# Design review: a minibinder against a YbjN domain-containing protein

The target was a YbjN domain-containing protein from Verrucomicrobiae.

Target sequence: MADSELFSTVCSTFDSNGWNYAQVSGREVIRAGFEAHHTRVELHVQAFEPLAAVSVVAESAHQINDPAKRERLAELVMRVNKTLTIGNFELDWDTGQIMYRATNLFPSPQGVASIIEGLVHNAVGEMDRMAPMESIILSAEGAELAGLKVADLLQRQDLIPEVPSPESKD

Starting binder: SKFQRLSAKEQVLIDALHLFHYADELFQNADTDEDEVTVEVTLKYTDDDGEPAVETYTLVLFKRNRR

The two are predicted to dock like this:
Amino acid sequence: MADSELFSTVCSTFDSNGWNYAQVSGREVIRAGFEAHHTRVELHVQAFEPLAAVSVVAESAHQINDPAKRERLAELVMRVNKTLTIGNFELDWDTGQIMYRATNLFPSPQGVASIIEGLVHNAVGEMDRMAPMESIILSAEGAELAGLKVADLLQRQDLIPEVPSPESKD
Amino acid sequence: SKFQRLSAKEQVLIDALHLFHYADELFQNADTDEDEVTVEVTLKYTDDDGEPAVETYTLVLFKRNRR
């Protein structure tokens, strides 16, 4: 089955960046993994040729079946979504898995490599931002979980990576 | 599955995404009548060639819940 022009652009975007990936057999989907500050991010990129659209989806490694934690994760997802310009988080209600999805519609069937790069960057960055907040909820039990103020997680300065400087200070 | 690193510039920008969101969150929760604020962000890092690099970004943050 011949790949669409759009999917070819997705693959060539990864190739030109030196990003390793694997195609899902029989589908216009690739999978890749990236290291970020807080977490390793697994994602897939799918071309929807009839729509001239590309989606990037990052998936949390965590699944839960604890309803109390799922409710707190749902609140986290909704509060984080309010901060987003590009893409959104989703919560699978049955598995508790958090996913990030960003999709772009292109005006032409070949798409745009730099936009696809941007979707990947946003997926890695936003999942990396979500990861420590998710981990705090997943680690909390009993009274700690019940008393957790999810909105405060978005204001935790201690979760922000220190940005490196070329002029070392110590 | 294999997990690969992005370029130094890409990684520092992704790390700085946390700072951009934090600054926006502080503005959204601030008790102010201002509709917007301008923030200048300077990112200093060592690039993949071992050279010092500086990127400067100007962000305009807008109140999401206008009173």

All structures and binding outcomes described here were predicted by computation, and none was measured in an experiment.

## The binder's N-terminal loop and helix

Engineered into the starting design, which was the first baseline, F3H and T46V loosened predicted binding. In the binder's N-terminal loop, F3 had rested against target G33, F34, R40, V41 and E42. Histidine added a hydrogen bond to E42 but lost V41, and the salt bridge from binder R5 to target E35 disappeared. Binder position 46, on the first strand, made no steady contact before or after, so the visible losses lay in the loop, although either substitution could have been responsible.

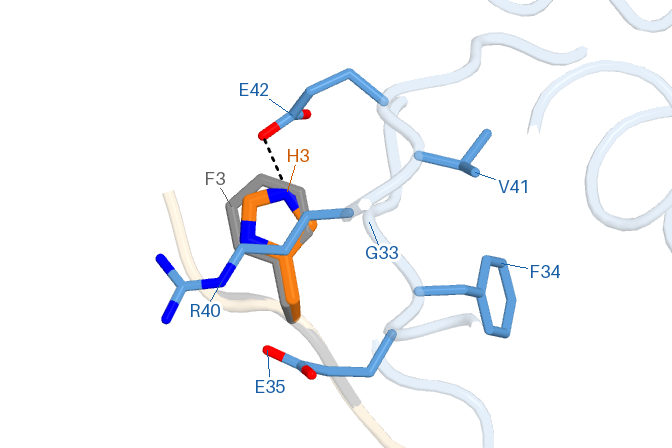
F3H beside target G33, F34, R40, V41 and E42, with the old side chain in gray, the new one in orange and the target's residues in blue. These views use one predicted model apiece and draw its polar contacts as dashes; the discussion ignores those that don't recur across predictions.

Our model estimated that F3P with K44L greatly diminished binding. The binder could no longer be placed reliably on the target. Proline removed the aromatic ring of binder F3 and would restrict the loop's backbone, a plausible cause, but the design also replaced the strand lysine that had touched target P166.

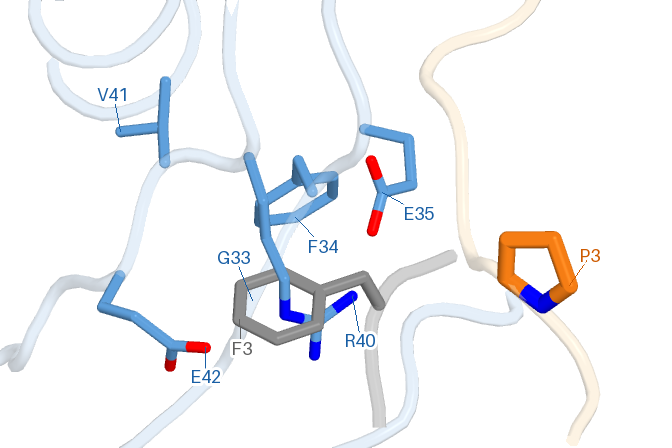
F3P with target G33, F34, R40, V41 and E42.

For L6F, E10R, E25R and Y45P together, the predicted call was far worse, with no dependable model of the complex. Binder L6 had lain against target W19 and F34. On the binder's helix, E10 had hydrogen-bonded to target H121, and E25 had met target L154 and Q155. The bulkier loop residue, the charge reversals or the proline within a strand could each have done harm.

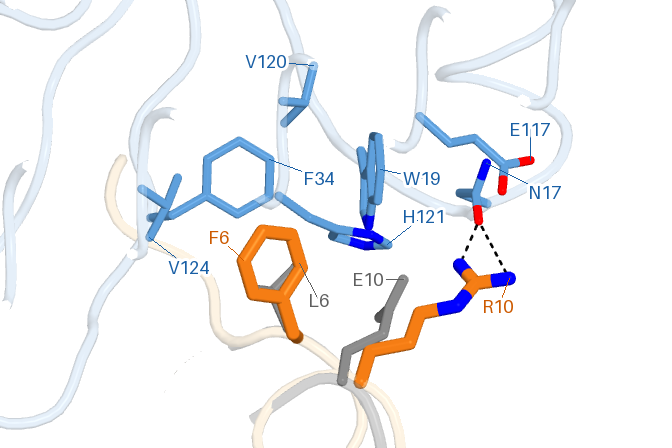
L6F and E10R near target W19, F34, E117 and H121.

The computed binding call for L6T with L17N was a large loss, and the binder's position became uncertain. Both substitutions made a leucine polar, one facing target W19 and F34 and the other lying over target G125 and E126. Losing that hydrophobic cover was a likely explanation.

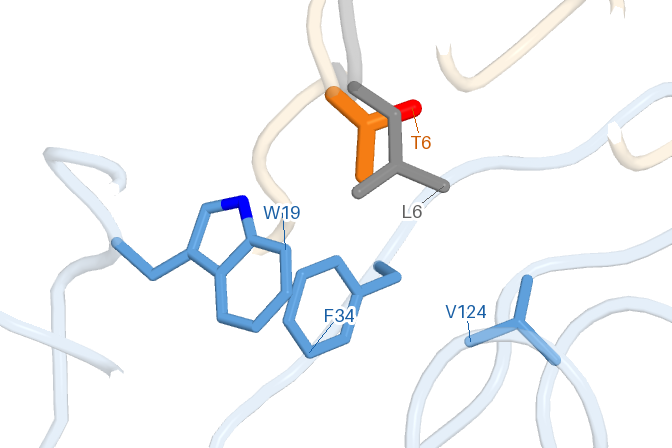
L6T near target W19, F34 and V124.

Looking at V12F with H21N, the predicted verdict was strongly unfavorable, and no trustworthy complex emerged. Binder H21 had nestled against target E126 and R129 and hydrogen-bonded to both, which the shorter asparagine may have been unable to do. Binder V12 had no steady target contact, though a large ring there could also have interfered.

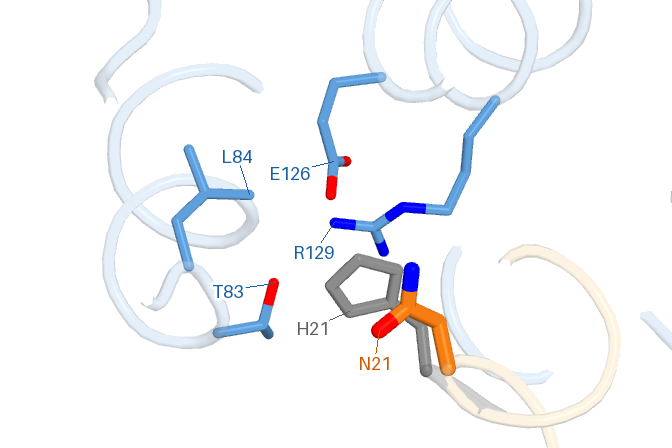
H21N with target T83, L84, E126 and R129.

Introduced into the baseline, Q4I, R5K, A16F and K44I weakened modelled binding. Binder I4 kept the main-chain pairing with target G33 and E35, but its nonpolar side chain could not reproduce glutamine's hydrogen bonds to the backbone of target N20 and G33. Binder K5 only grazed target E35, where arginine had formed a salt bridge. Binder F16 lost alanine's faint touch on target V163, and binder I44 let go of target P166. The missing polar bonds plausibly contributed.

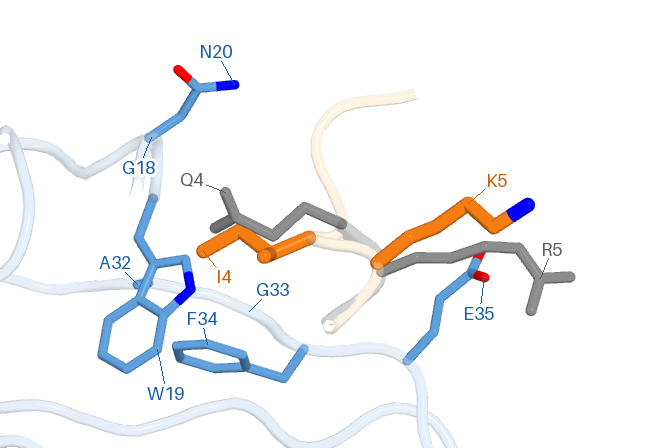
Q4I and R5K beside target W19, N20, G33, F34 and E35.

## The middle of the helix

Our model estimated that L17M with V37I boosted binding, and this design became the baseline. Binder M17 kept leucine's contacts with target G125 and E126 and also reached N122, while binder L13 settled against target H121. Flexible methionine may have suited the shallow surface around a glycine. Binder D15 also moved away from the like charge of target D128, although it lost target P161 and binder H18 lost target I160. Binder position 37 stayed clear of the target, but an effect through the fold remained possible.

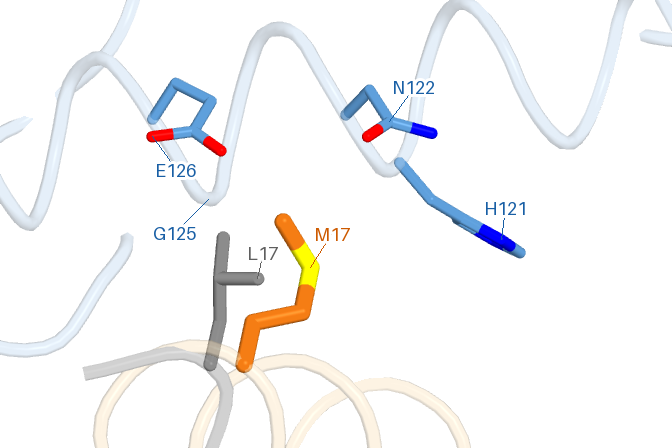
L17M against target H121, N122, G125 and E126.

## The loop beside target F34 and E42

For F3H with A23L, the predicted call was worse. Binder H3 again traded contact with target V41 for a hydrogen bond to E42, and binder R64 lost its bond to the backbone of target K82. Neither alanine nor leucine at binder position 23, on the helix, made steady contact with the target.

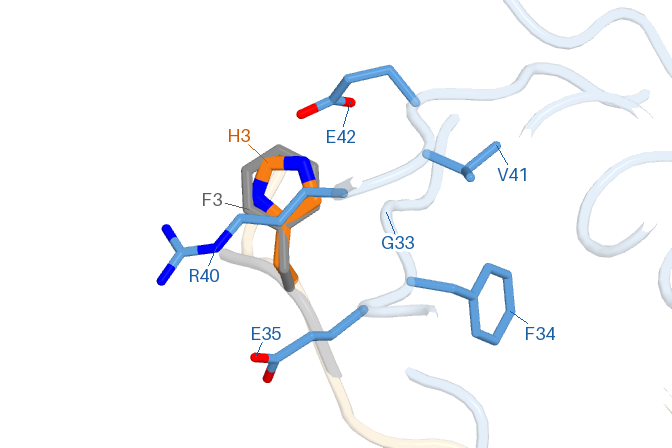
F3H among target G33, F34, R40, V41 and E42.

The computed binding call for F3H with R5K was a heavy loss, leaving no reliable placement of the binder. Binder R5 only brushed target E35 in this baseline, so its contacts did not explain the size of the drop. Changing adjacent residues may have unsettled the loop.

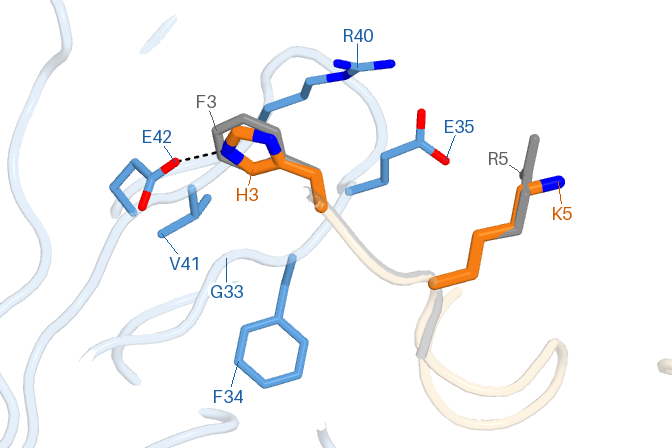
F3H and R5K with target F34, E35, R40, V41 and E42.

Looking at F3H with D15V, the predicted verdict was favorable, and both substitutions entered the baseline. Binder H3 made the same trade as before. On the helix, binder D15 had hydrogen-bonded to target H37, whereas valine fitted against H37, P161 and V163. Nearby, binder Q11 gained a backbone hydrogen bond to target H37 and contact with P164, and binder V12 met target V163. Binder L6 lost target W19, and binder R64 lost its bond to target K82.

Because F3H had fared poorly with its other partners, D15V was the likelier source of the gain, though it was never tested alone. A nonpolar side chain would suit the prolines and valine of the target's C-terminal tail.

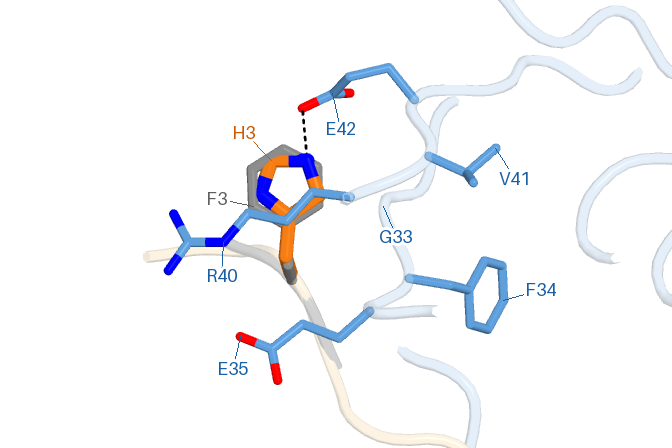
F3H next to target G33, F34, R40, V41 and E42.

## The helix and strands near the target's tail

Engineered into the baseline, L19I and K44E roughly preserved predicted binding and were not carried forward. Isoleucine at binder position 19 leaned on target I160 as leucine had, and binder position 44 only skimmed target V163 with either charge. A new contact between binder R64 and target K82 brought no evident benefit.

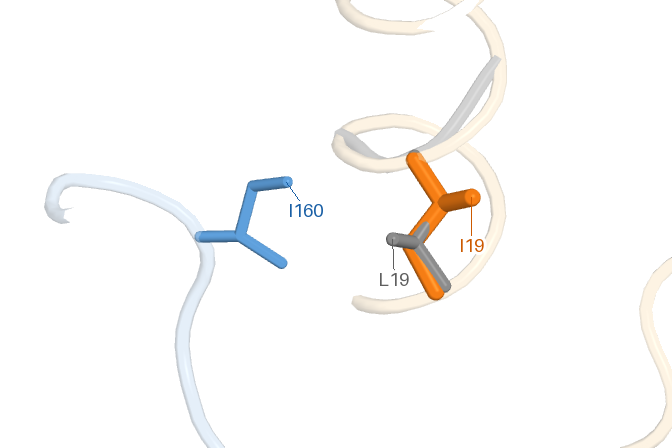
L19I beside target I160.

Our model estimated that K44E with V60T left binding about the same, so the baseline stood. Binder E44 again lay at the fringe of target V163, and binder position 60, on the second strand, had no steady contact as valine or threonine. Such marginal involvement probably explained the tolerance.

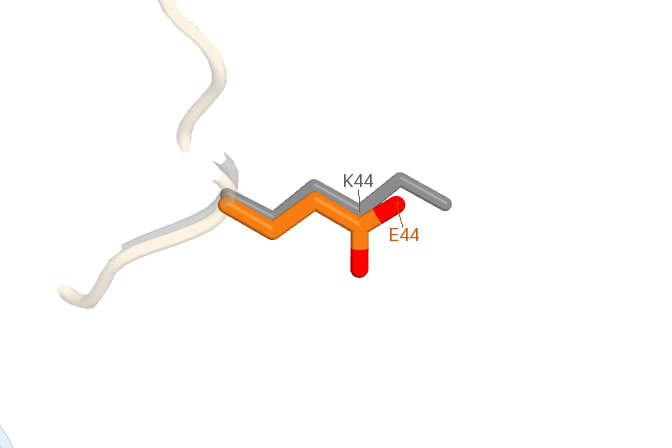
K44E, with no target residue close enough to be drawn.

For L19I with V60T, the predicted call was no real difference, and neither was kept. Binder I19 maintained the hydrophobic contact with target I160, while binder T60 remained off the interface. Binder S1 gained a hydrogen bond to the backbone of target G33, to no apparent effect.

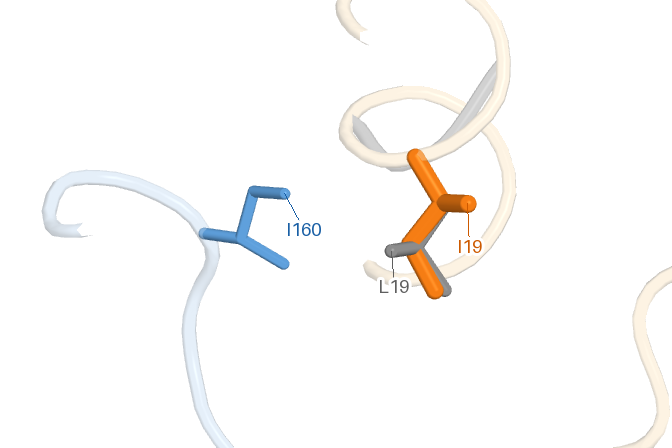
L19I and its neighbor, target I160.

The computed binding call for L19I with L59M was essentially no change, and the baseline was retained. The contact with target I160 persisted, and binder position 59, on the second strand, held no steady contact with either side chain.

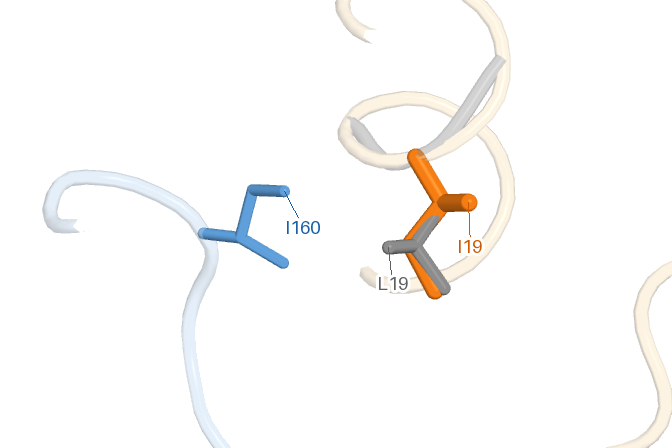
L19I facing target I160.

## The loop, helix and strands together

Looking at H3V, Q11H, M17T and Y22I, the predicted verdict was strongly unfavorable. Binder V3 touched target E35 but lost E42 and its hydrogen bond. The short binder T17 scarcely reached target E126, where methionine had covered G125 and E126. Binder H18 lost its bond to target D128, binder I14 lost target V124, and binder V15 lost target H37.

Binder H11 added contact with target A36 and a further hydrogen bond to H37, and binder I22 kept tyrosine's contacts with target Q155, Q157 and I160. These apparently could not offset the losses in the loop and the middle of the helix.

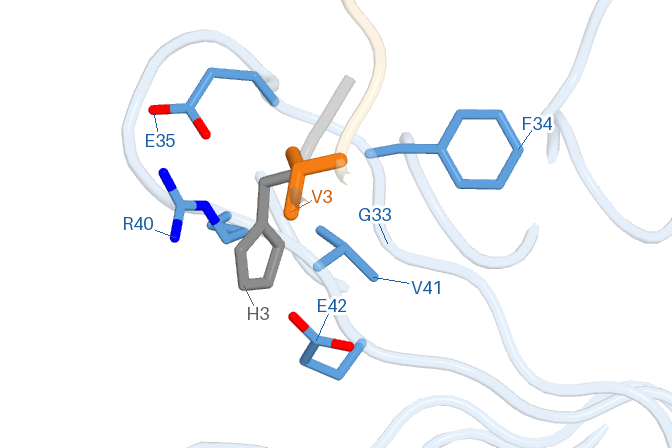
H3V with target G33, F34, E35, R40 and E42.

Built into the baseline, H3Y, L19I, K44E and T58I sharply loosened predicted binding, and the complex could not be modelled with confidence. L19I and K44E had been tolerated together, so suspicion fell on the others. Tyrosine may have crowded target R40 and E42, or isoleucine at binder position 58, which had lacked steady target contact, may have disturbed the fold.

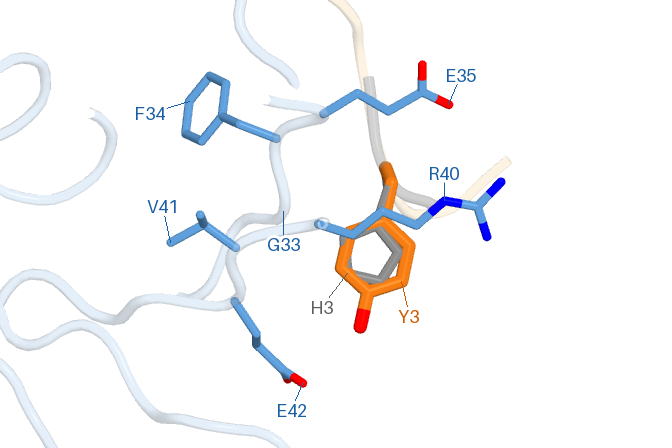
H3Y near target G33, F34, R40 and E42.

Our model estimated that Q4N with T46V greatly diminished binding, again without a credible bound arrangement. Asparagine is a carbon shorter than glutamine and may have fallen short of the backbone of target N20 and G33. In this baseline, binder T46 paired its main chain with target P164 and touched P166, so its replacement could also have mattered.

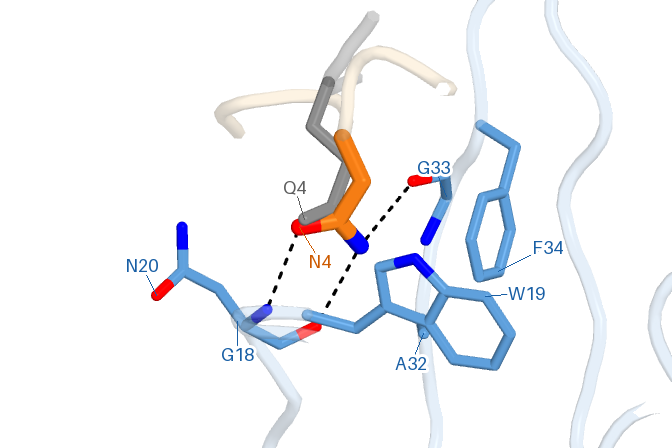
Q4N beside target W19, N20, G33 and F34.

For L19I, A23L, L59M and F62R, the predicted call was better, and all were kept. Binder I19 stayed against target I160, while binder positions 23, 59 and 62 had no steady target contact before or after. L19I with L59M had been neutral, which pointed to A23L, F62R or the combination, even though A23L had appeared in a poorer design with F3H. The contacts did not explain the gain.

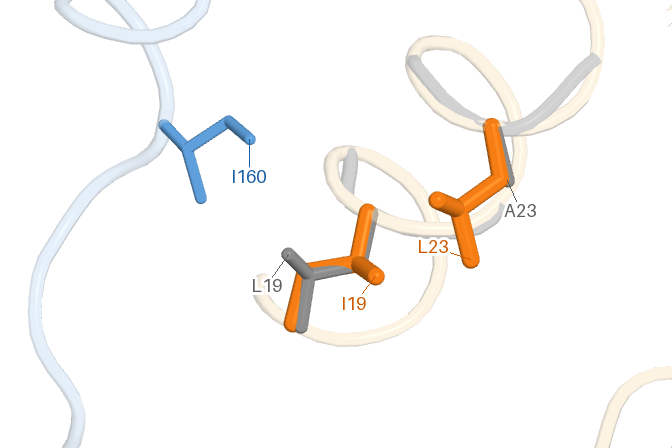
L19I and A23L, shown with target I160.

## The whole interface

That last design was the best overall, with a confidently modelled interface and far better predicted binding than the start. It carried F3H, D15V, L17M, L19I, A23L, V37I, L59M and F62R.

Final binder: SKHQRLSAKEQVLIVAMHIFHYLDELFQNADTDEDEITVEVTLKYTDDDGEPAVETYTMVLRKRNRR

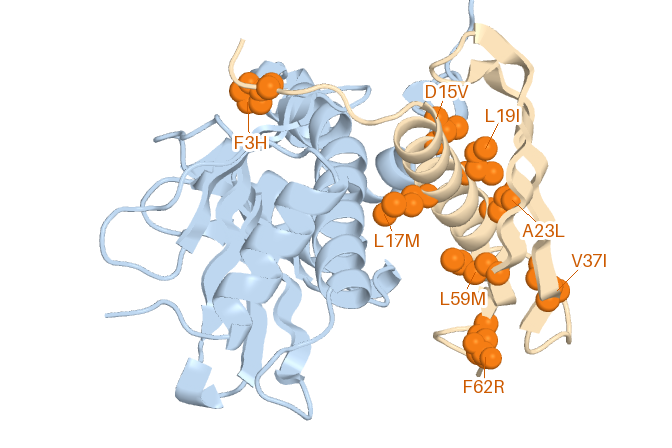
The final complex, with the target in pale blue, the binder in pale orange and the side chains that differ from the start as orange spheres.

In the binder's N-terminal loop, the predictions favored main-chain pairing with target G33 and E35, with glutamine at position 4, arginine at 5 and leucine at 6 against target F34. Binder position 3 accepted phenylalanine or, alongside V15, histidine.

On the helix, they favored valine at 15 and leucine or isoleucine at 19 against the target's nonpolar tail, and a long hydrophobic side chain such as methionine at 17 over target G125. The better designs retained hydrogen bonds from binder E10 to target H121, binder H18 to target D128, and binder H21 to target E126 and R129. On the first strand, binder T46 paired with the target's tail, while position 44 tolerated either charge.

The predictions disfavored designs with proline, valine or tyrosine at binder position 3, replacements of Q4, R5 or T46, small polar residues at 6, 17 or 21, or reversed charges at 10 and 25 combined with a strand proline. Each of these came with other substitutions, so they were grounds for caution rather than isolated causes.